# Antibody Fv designs against Cx9C motif-containing protein 4

A tyrosine on a loop marked the site on the target, mitochondrial Cx9C motif-containing protein 4 from Torulaspora. Beside it ran a helix with a mixture of hydrophobic, polar and charged side chains. All structures and binding outcomes here were computational estimates, and none was measured.

Target sequence: MSDPCKPEACAIQNCLISSDYKESKCQDLVDQLYRCCDKFYKEDGKENKSPCCPKPDLLALKMKQRGL

Starting Fv: VH: EVKLVESGGGLVQPGGSRKLSCAASGFFDFVFSMAWVRQAPGKGPEWVAFIGLDGEDKYYADTVTGRFTISRENAKNTLYLEMSSLRSEDTAMYYCARVVSKNLRFNLIDYWGQGTSVTVSS VL: DVVMTQTPLSLPVSLGDQASISCRSSQSLLDSDGNTLLHWYLQKPGQSPKLLIYKASNRFSGVPDRFSGSGSGTDFTLKISRVEAEDLGVYFCSQTLVSPTTFGGGTKLEIK

Modelled complex:
Amino acid sequence: MSDPCKPEACAIQNCLISSDYKESKCQDLVDQLYRCCDKFYKEDGKENKSPCCPKPDLLALKMKQRGL
Amino acid sequence: EVKLVESGGGLVQPGGSRKLSCAASGFFDFVFSMAWVRQAPGKGPEWVAFIGLDGEDKYYADTVTGRFTISRENAKNTLYLEMSSLRSEDTAMYYCARVVSKNLRFNLIDYWGQGTSVTVSS
Amino acid sequence: DVVMTQTPLSLPVSLGDQASISCRSSQSLLDSDGNTLLHWYLQKPGQSPKLLIYKASNRFSGVPDRFSGSGSGTDFTLKISRVEAEDLGVYFCSQTLVSPTTFGGGTKLEIK
């Protein structure tokens, strides 16, 4: 099975094109990616690595900065 | 903002090998597809290779298939191009490019790196 | 492969002139969603290409409004309403509808 957060990562790219690069309209999708990545790292028996996700320490920093 | 910096170019003999790197920074580099594009002197750009955002989907131009390998390390925000069996026609400036994909299809190159020069000459 | 043909190869202009660059594709660039996947880049001397116009007519971030793109199907035009010295360089069109992505050979904008 591919990376479980790949759909969330793809959605950000789709948003950039459809919003004509209005990045402010895509920030909820960034939050959704981070939430997906947080869930991924917390699940038992899963690999610690996802190509679509920041490393756990960076993820925690980014989520704190965004109030998540 | 988005910044792409290539390295690893130089002079190489025909039949030789070279590995290019691209250091990426800016908005969500590991969530974007990436490509290598080359430009021979006095010519238009030529797409070389594409890699999907998770490193799984890889595609190559017919002119390089079997000789070049694209890869990425998303944890390091780095894109690679391994080149082997180099020929004089591979002489070009090689650019790392950020690709915006729509529904996992190549849609647009929005940022290019500075380029690194590869010269294949005896 | 989709062939992209640009004319002219070289376009000498005076500052303040309008400039017009043509790009023709060997097949329609209209996708099923109604988007035209034709893009324009400027490569200034000694620099890498920079995106100017995407999807035929949309200006990328930071691109002055004196640049405009138009056209559909197979015939496309980039216009510069008042050429400035910083506009000099080589302009490339590109299509992303059909794999592989292909580029035109370029049009060199030169100041007389």
């Amino acid at each position: 099975m591919s990376d479980p957060c790949k759909p969330e990562a793809c959605a950000i790219q789709n948003c950039l094109i459809s919003s004509d690069y209005k990045e402010s309209k895509c920030q909820d999708l960034v939050d959704q990616l981070y939430r997906c990545c947080d869930k991924f790292y917390k699940e038992d028996g899963k690999e610690n690595k996802s190509p679509c996700c920041p490393k756990p320490d960076l993820l925690a920093l980014k989520m704190k900065q965004r109030g998540l | 903002e988005v910044k792409l910096v290539e390295s690893g170019g130089g002079l190489v003999q025909p039949g030789g090998s070279r590995k290019l790197s691209c250091a990426a920074s800016g908005f969500f580099d590991f969530v974007f597809s990436m490509a290598w594009v080359r430009q021979a002197p006095g010519k238009g750009p030529e797409w070389v290779a594409f890699i999907g955002l998770d490193g799984e989907d890889k595609y190559y131009a017919d002119t390089v298939t079997g000789r070049f390998t694209i890869s990425r390390e998303n944890a390091k925000n780095t894109l690679y191009l391994e080149m082997s069996s180099l020929r004089s026609e591979d002489t070009a400036m090689y650019y790392c490019a950020r690709v915006v994909s729509k529904n996992l299809r190549f849609n647009l190159i929005d940022y290019w790196g500075q380029g690194t020069s590869v010269t294949v000459s005896s | 492969d989709v062939v992209m043909t640009q004319t002219p190869l070289s376009l000498p202009v005076s500052l303040g002139d309008q400039a017009s660059i043509s790009c023709r594709s060997s097949q329609s660039l209209l996708d099923s969603d109604g988007n035209t996947l034709l893009h324009w880049y400027l490569q200034k001397p000694g620099q890498s290409p920079k995106l100017l116009i995407y999807k035929a007519s949309n200006r990328f971030s930071g691109v002055p409004d004196r640049f405009s793109g138009s056209g559909s199907g197979t015939d496309f035009t980039l216009k510069i309403s008042r050429v400035e010295a910083e506009d000099l360089g080589v302009y490339f069109c590109s299509q992303t509808l059909v794999s592989p992505t292909t580029f035109g050979g370029g049009t060199k904008l030169e100041i007389k």

Numbering is sequential along each chain rather than by an antibody scheme, and binder residues are marked VH or VL.

In the starting model, target Tyr21 was surrounded by VH Val100, Leu108 and Asp110 and by VL Tyr54 and Phe60. VH backbone groups hydrogen-bonded to target Gln13 and Asn14 on the helix. Salt bridges joined VH Asp54 and Asp57 to target Lys6, and VL Lys55 to target Asp20. Each design was compared with the parent sequence, meaning the best one up to that point.

## VH N103L + VL K55P

VH N103L + VL K55P made the Fv less likely to bind, by the model. VH Asn103 in CDR-H3 had made a backbone hydrogen bond to target Asn14, and VL Lys55 in CDR-L2 had paired with target Asp20. The mutant could not be placed reliably. Proline cannot form that salt bridge, but either mutation could have been responsible.

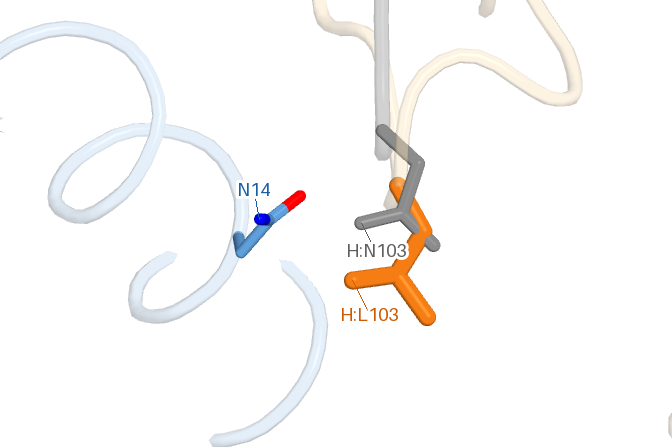
VH N103L beside target Asn14, with the old side chain gray, the new one orange and the target blue. In every panel, a dashed line is a polar contact in that particular model; a bond that most other predictions lack is treated as absent in the text.

## VH N103S + L108F

The model rated VH N103S + L108F, both in CDR-H3, less likely to bind. In the parent sequence, VH Asn103 bonded to target Asn14 while VH Leu108 lay against target Ile17 and Tyr21. No dependable pose emerged. Phenylalanine may have crowded those residues, although its effect could not be separated from the serine's.

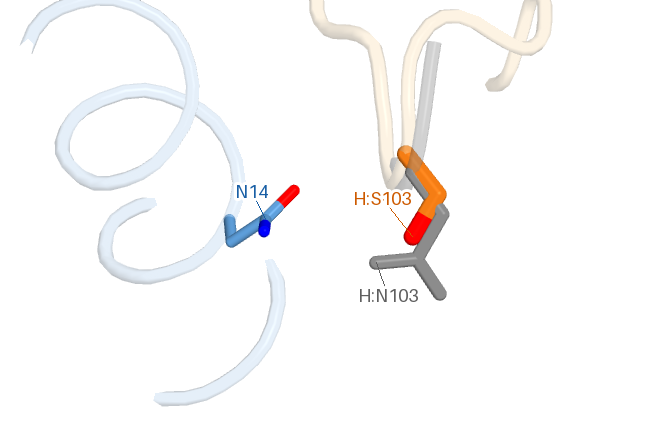
VH N103S near target Asn14, with the variant overlaid on the earlier pose.

## VH S101L

With VH S101L, predicted binding became less likely. This CDR-H3 serine had hydrogen-bonded to target Gln13 through its backbone, and the mutant's placement was uncertain. Since leucine retains the backbone groups, its bulk or its effect on loop shape was the more plausible cause.

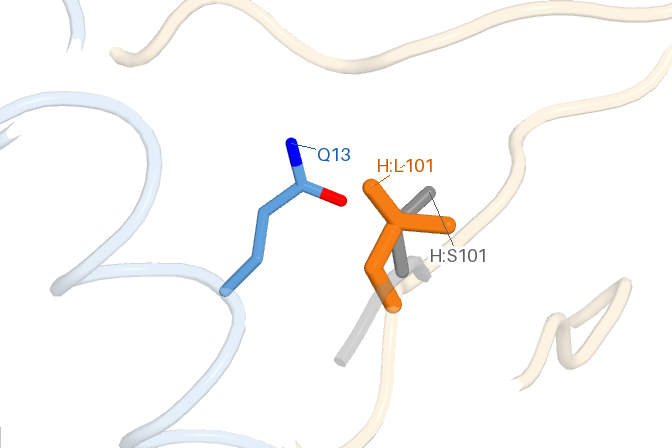
VH S101L near target Gln13, with the variant overlaid on the earlier pose.

## VH V100L

VH V100L lowered the modelled likelihood of binding. Like valine, leucine contacted target Gln13, Ile17 and Tyr21. Further along CDR-H3, however, VH Asn103 lost its bond to target Asn14, and VH Leu104 left target Lys6 and Cys10. Fitting the longer side chain apparently disturbed the rest of the loop.

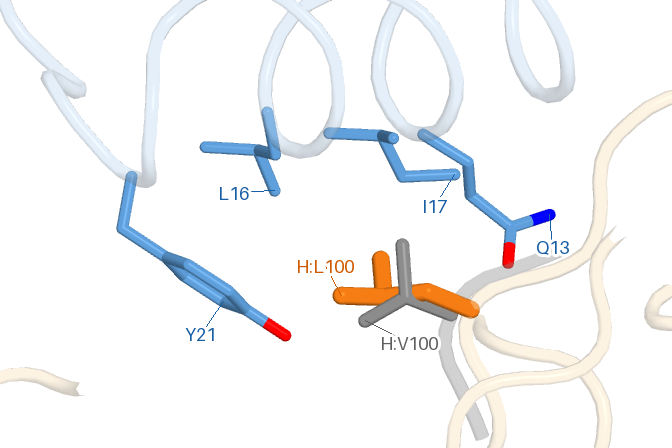
VH V100L among target Gln13, Leu16, Ile17 and Tyr21.

## VH D54K

The VH D54K design was far less likely to bind, by the model. The CDR-H2 aspartate had rested against target Lys6 and Pro51, forming a salt bridge with the lysine. Reversing the charge left no trustworthy pose, probably because it replaced attraction with repulsion.

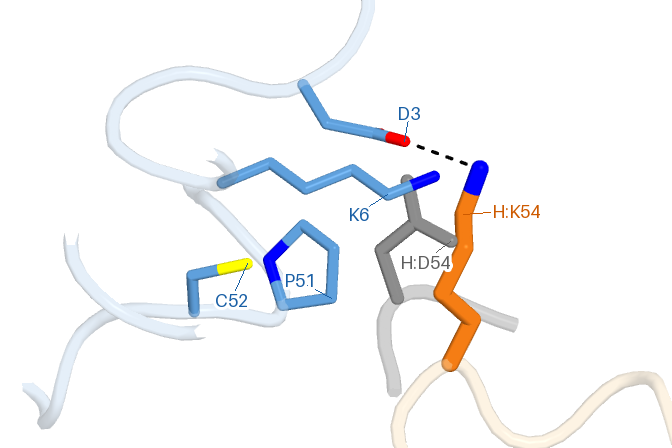
VH D54K with target Asp3, Lys6, Pro51 and Cys52.

## VH D54E

VH D54E came out less likely to bind in the prediction. The pose shifted, and glutamate met target Pro54 instead of Lys6 and Pro51. VH Leu53 lost target Ala9 and Cys10, and VH Asp57 lost its salt bridge to target Lys6. Negative charge alone thus seemed insufficient, and aspartate's shorter reach probably mattered too.

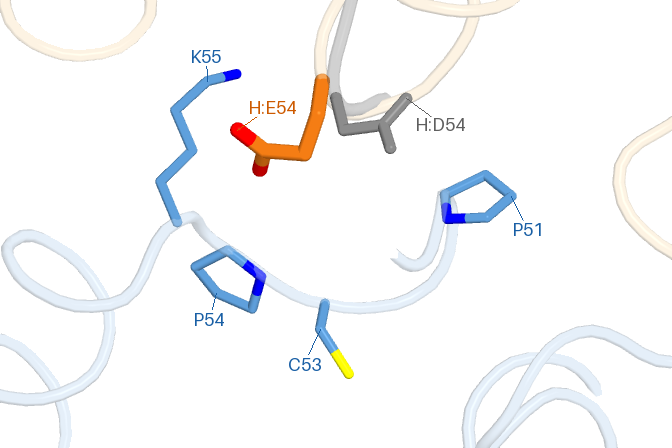
VH D54E near target Pro51, Cys53, Pro54 and Lys55, with the old binder overlaid on the new pose.

## VH L53E + VL Y54R

Modelled binding was much less likely with VH L53E + VL Y54R. VH Leu53 in CDR-H2 had covered target Ala9 and Cys10, and the framework residue VL Tyr54 had lain against target Asp20 and Tyr21. The model found no convincing arrangement. Both mutations put charge where uncharged side chains had packed, which may have carried a desolvation cost, but neither was tested alone.

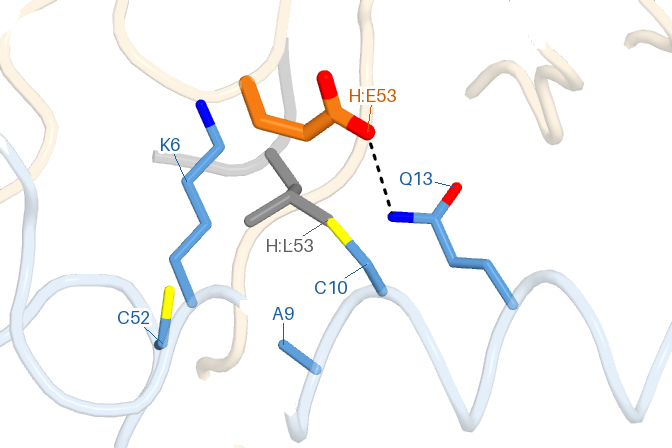
VH L53E with target Lys6, Ala9, Cys10, Gln13 and Cys52.

## VH F30R

VH F30R made the Fv more likely to bind, by the model, and entered the parent sequence. The CDR-H1 phenylalanine had made no consistent target contact, whereas arginine formed a salt bridge with target Glu23. VH Val31 also gained contact with target Cys52, while VH Ser101 lost its bond to target Gln13. The long, positive side chain probably helped by adding a charge pair.

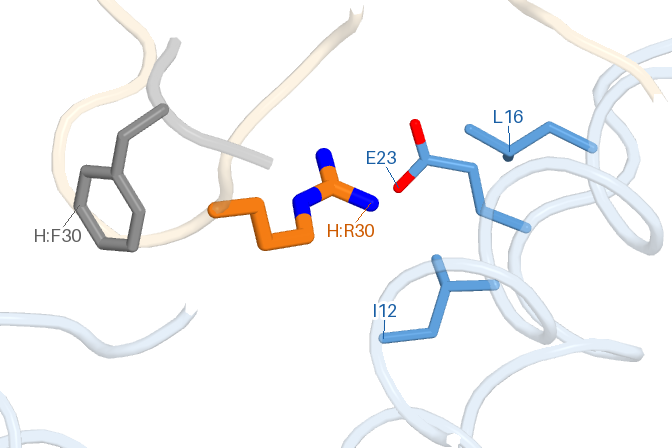
VH F30R near target Ile12, Leu16 and Glu23, with the old binder overlaid on the new pose.

## VH L108I

VH L108I left the predicted chance of binding about the same and was not kept. Leucine at this CDR-H3 position had contacted target Ile17 and Tyr21, while isoleucine only grazed the tyrosine. The position apparently tolerated looser aliphatic packing.

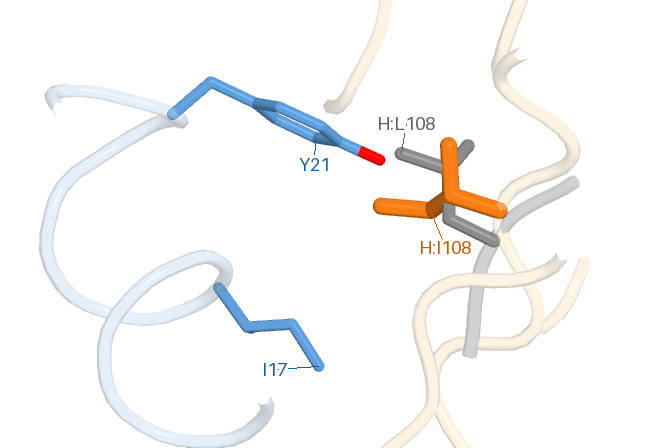
VH L108I beside target Ile17 and Tyr21.

## VH V100A

The model judged VH V100A less likely to bind. Valine reached target Ile17 and Tyr21 in this parent sequence, but alanine kept only Ile17, and VH Leu108 lost its own contact with that residue. Together with the leucine result, this suggested a narrow size preference at this CDR-H3 position.

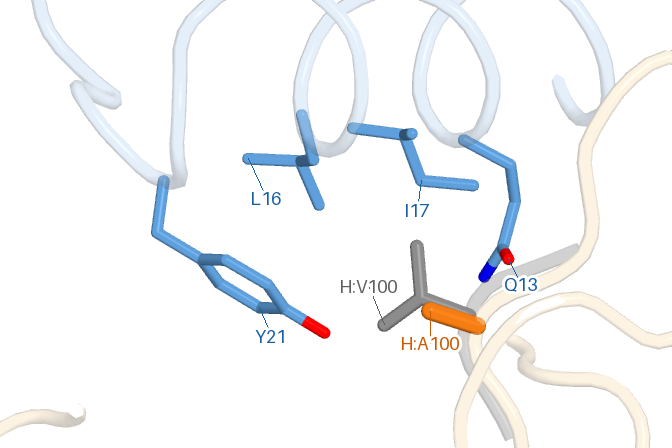
VH V100A among target Gln13, Leu16, Ile17 and Tyr21.

## VH S33N

VH S33N raised the modelled likelihood of binding and was carried forward. Neither serine nor asparagine at this CDR-H1 position touched the target consistently, but VH Phe106 gained packing against target Ile17. An indirect adjustment of CDR-H3 was possible, though the contacts did not show how.

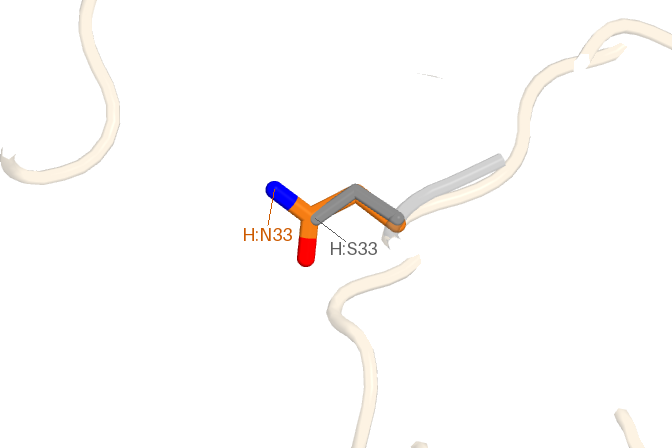
VH S33N, with no target residue close enough to draw.

## VH F106K + VL F60I

The VH F106K + VL F60I design was predicted less likely to bind. In CDR-H3, lysine only brushed target Ile17, where phenylalanine had packed. In CDR-L2, isoleucine preserved the contact with target Tyr21. VL Tyr54 switched its hydrogen bond from the backbone of target Asp20 to that of Ile17, VL Asn58 gained target Asp20, and VH Phe32 lost target Leu16. Reduced hydrophobic cover over target Ile17 was a plausible cause, but neither mutation was isolated.

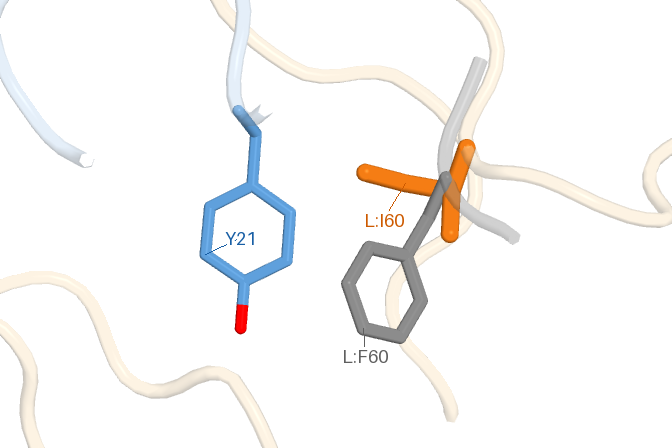
VL F60I beside target Tyr21, with the old binder overlaid on the new pose.

## VH R105K + VL L37V

With VH R105K + VL L37V, the model found binding more likely, and both joined the parent sequence. Neither position, in CDR-H3 and CDR-L1 respectively, held a steady target contact before or after. VH Arg30 gained packing against target Ile12, while VH Phe32 lost target Leu16. These changes did not clearly explain the gain or assign it to either mutation.

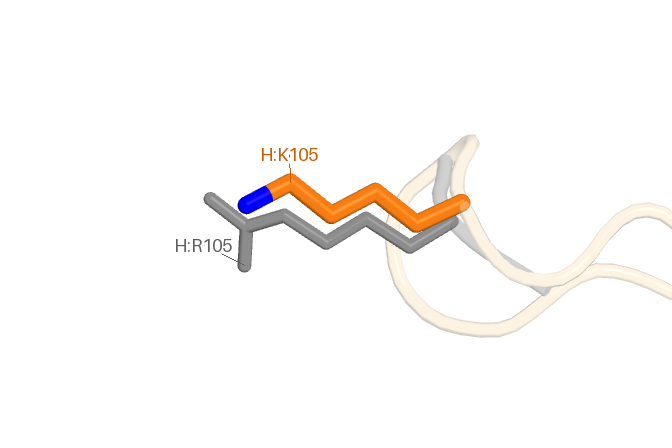
VH R105K, with no target residue close enough to draw.

## VH F32L + V100I

VH F32L + V100I sharply reduced the predicted likelihood of binding. VH Leu32 in CDR-H1 retained target Gln13, while VH Ile100 kept target Leu16 and Ile17 but exchanged Gln13 for Tyr21. VH Arg98 gained a salt bridge to target Glu23, and VL Tyr54 a hydrogen bond to target Asp20. However, VH Asp29, Leu53 and Asp57 lost contacts with target Lys62, Cys10 and Lys6, respectively. Those losses may have outweighed the gains, with either mutation potentially responsible.

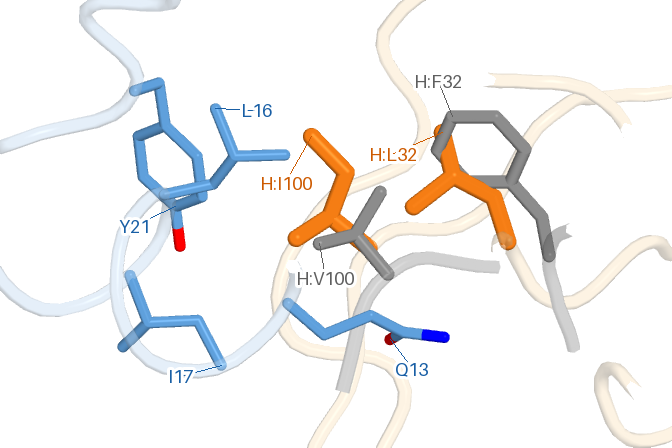
VH F32L + V100I with target Gln13, Leu16, Ile17 and Tyr21.

## VH D29Q

By the model, VH D29Q was less likely to bind. The CDR-H1 aspartate had hydrogen-bonded to target Tyr34 and lain against target Lys62, whereas glutamine made no lasting contact. VH Arg30 left target Ile12 and Glu23 for Cys52 and Cys53, and VH Val31 lost target Cys52. The aspartate may therefore have helped orient the neighbouring arginine.

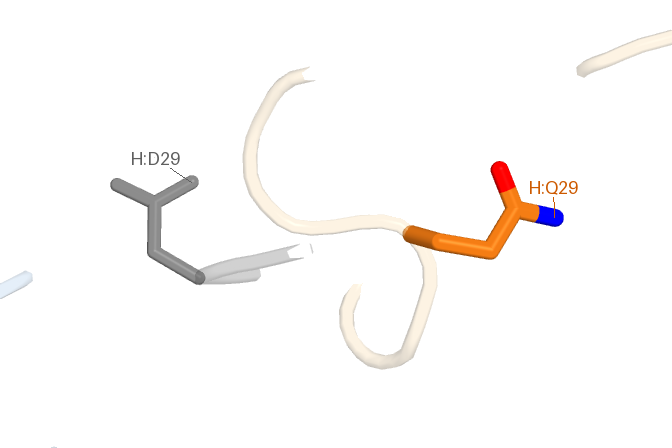
VH D29Q, with the old binder overlaid on the new pose and no target residue close enough to draw.

## VH F30R + S33N + R105K + VL L37V

The best design overall combined VH F30R + S33N + R105K with VL L37V. The model rated it far more likely to bind than the starting Fv, with moderate confidence in its interface.

Final Fv: VH: EVKLVESGGGLVQPGGSRKLSCAASGFFDRVFNMAWVRQAPGKGPEWVAFIGLDGEDKYYADTVTGRFTISRENAKNTLYLEMSSLRSEDTAMYYCARVVSKNLKFNLIDYWGQGTSVTVSS VL: DVVMTQTPLSLPVSLGDQASISCRSSQSLLDSDGNTVLHWYLQKPGQSPKLLIYKASNRFSGVPDRFSGSGSGTDFTLKISRVEAEDLGVYFCSQTLVSPTTFGGGTKLEIK

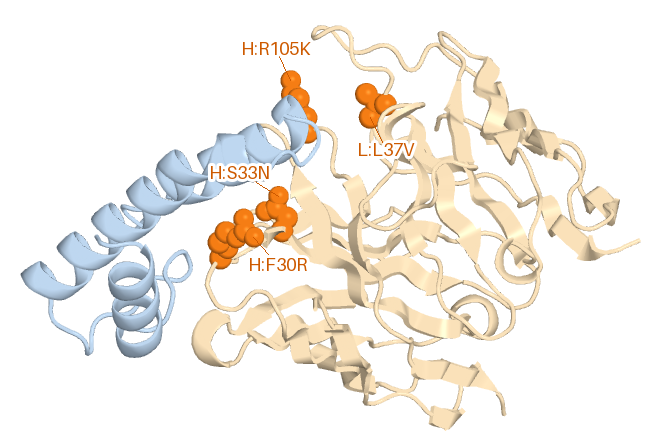
The whole final complex, with the target pale blue, the binder pale orange and the mutated side chains as orange spheres.

## What the predictions favored

The predictions favored complementary charges around the site: VH Asp54 and Asp57 for target Lys6, VH Arg30 for target Glu23 and, less certainly, VL Lys55 for target Asp20. They also preferred aspartate to glutamine at VH position 29, near target Tyr34 and Lys62.

Target Ile17 and Tyr21 were best served by hydrophobic and aromatic cover from VH Val100, Phe106 and Leu108 and VL Tyr54 and Phe60, with isoleucine tolerated at VH position 108. VH Leu53 covered target Ala9 and Cys10, while VH Val31, Asn103 and Asp110 supplied hydrogen bonds to target Gln13, Asn14 and Tyr21. Positions without direct contact also yielded predicted gains.

The model disfavored lengthening VH Asp54 or reversing its charge, resizing VH Val100, and placing leucine at VH position 101. Introducing charge at the packing positions or replacing VH Asn103 also looked unfavorable, though that evidence came only from paired mutations.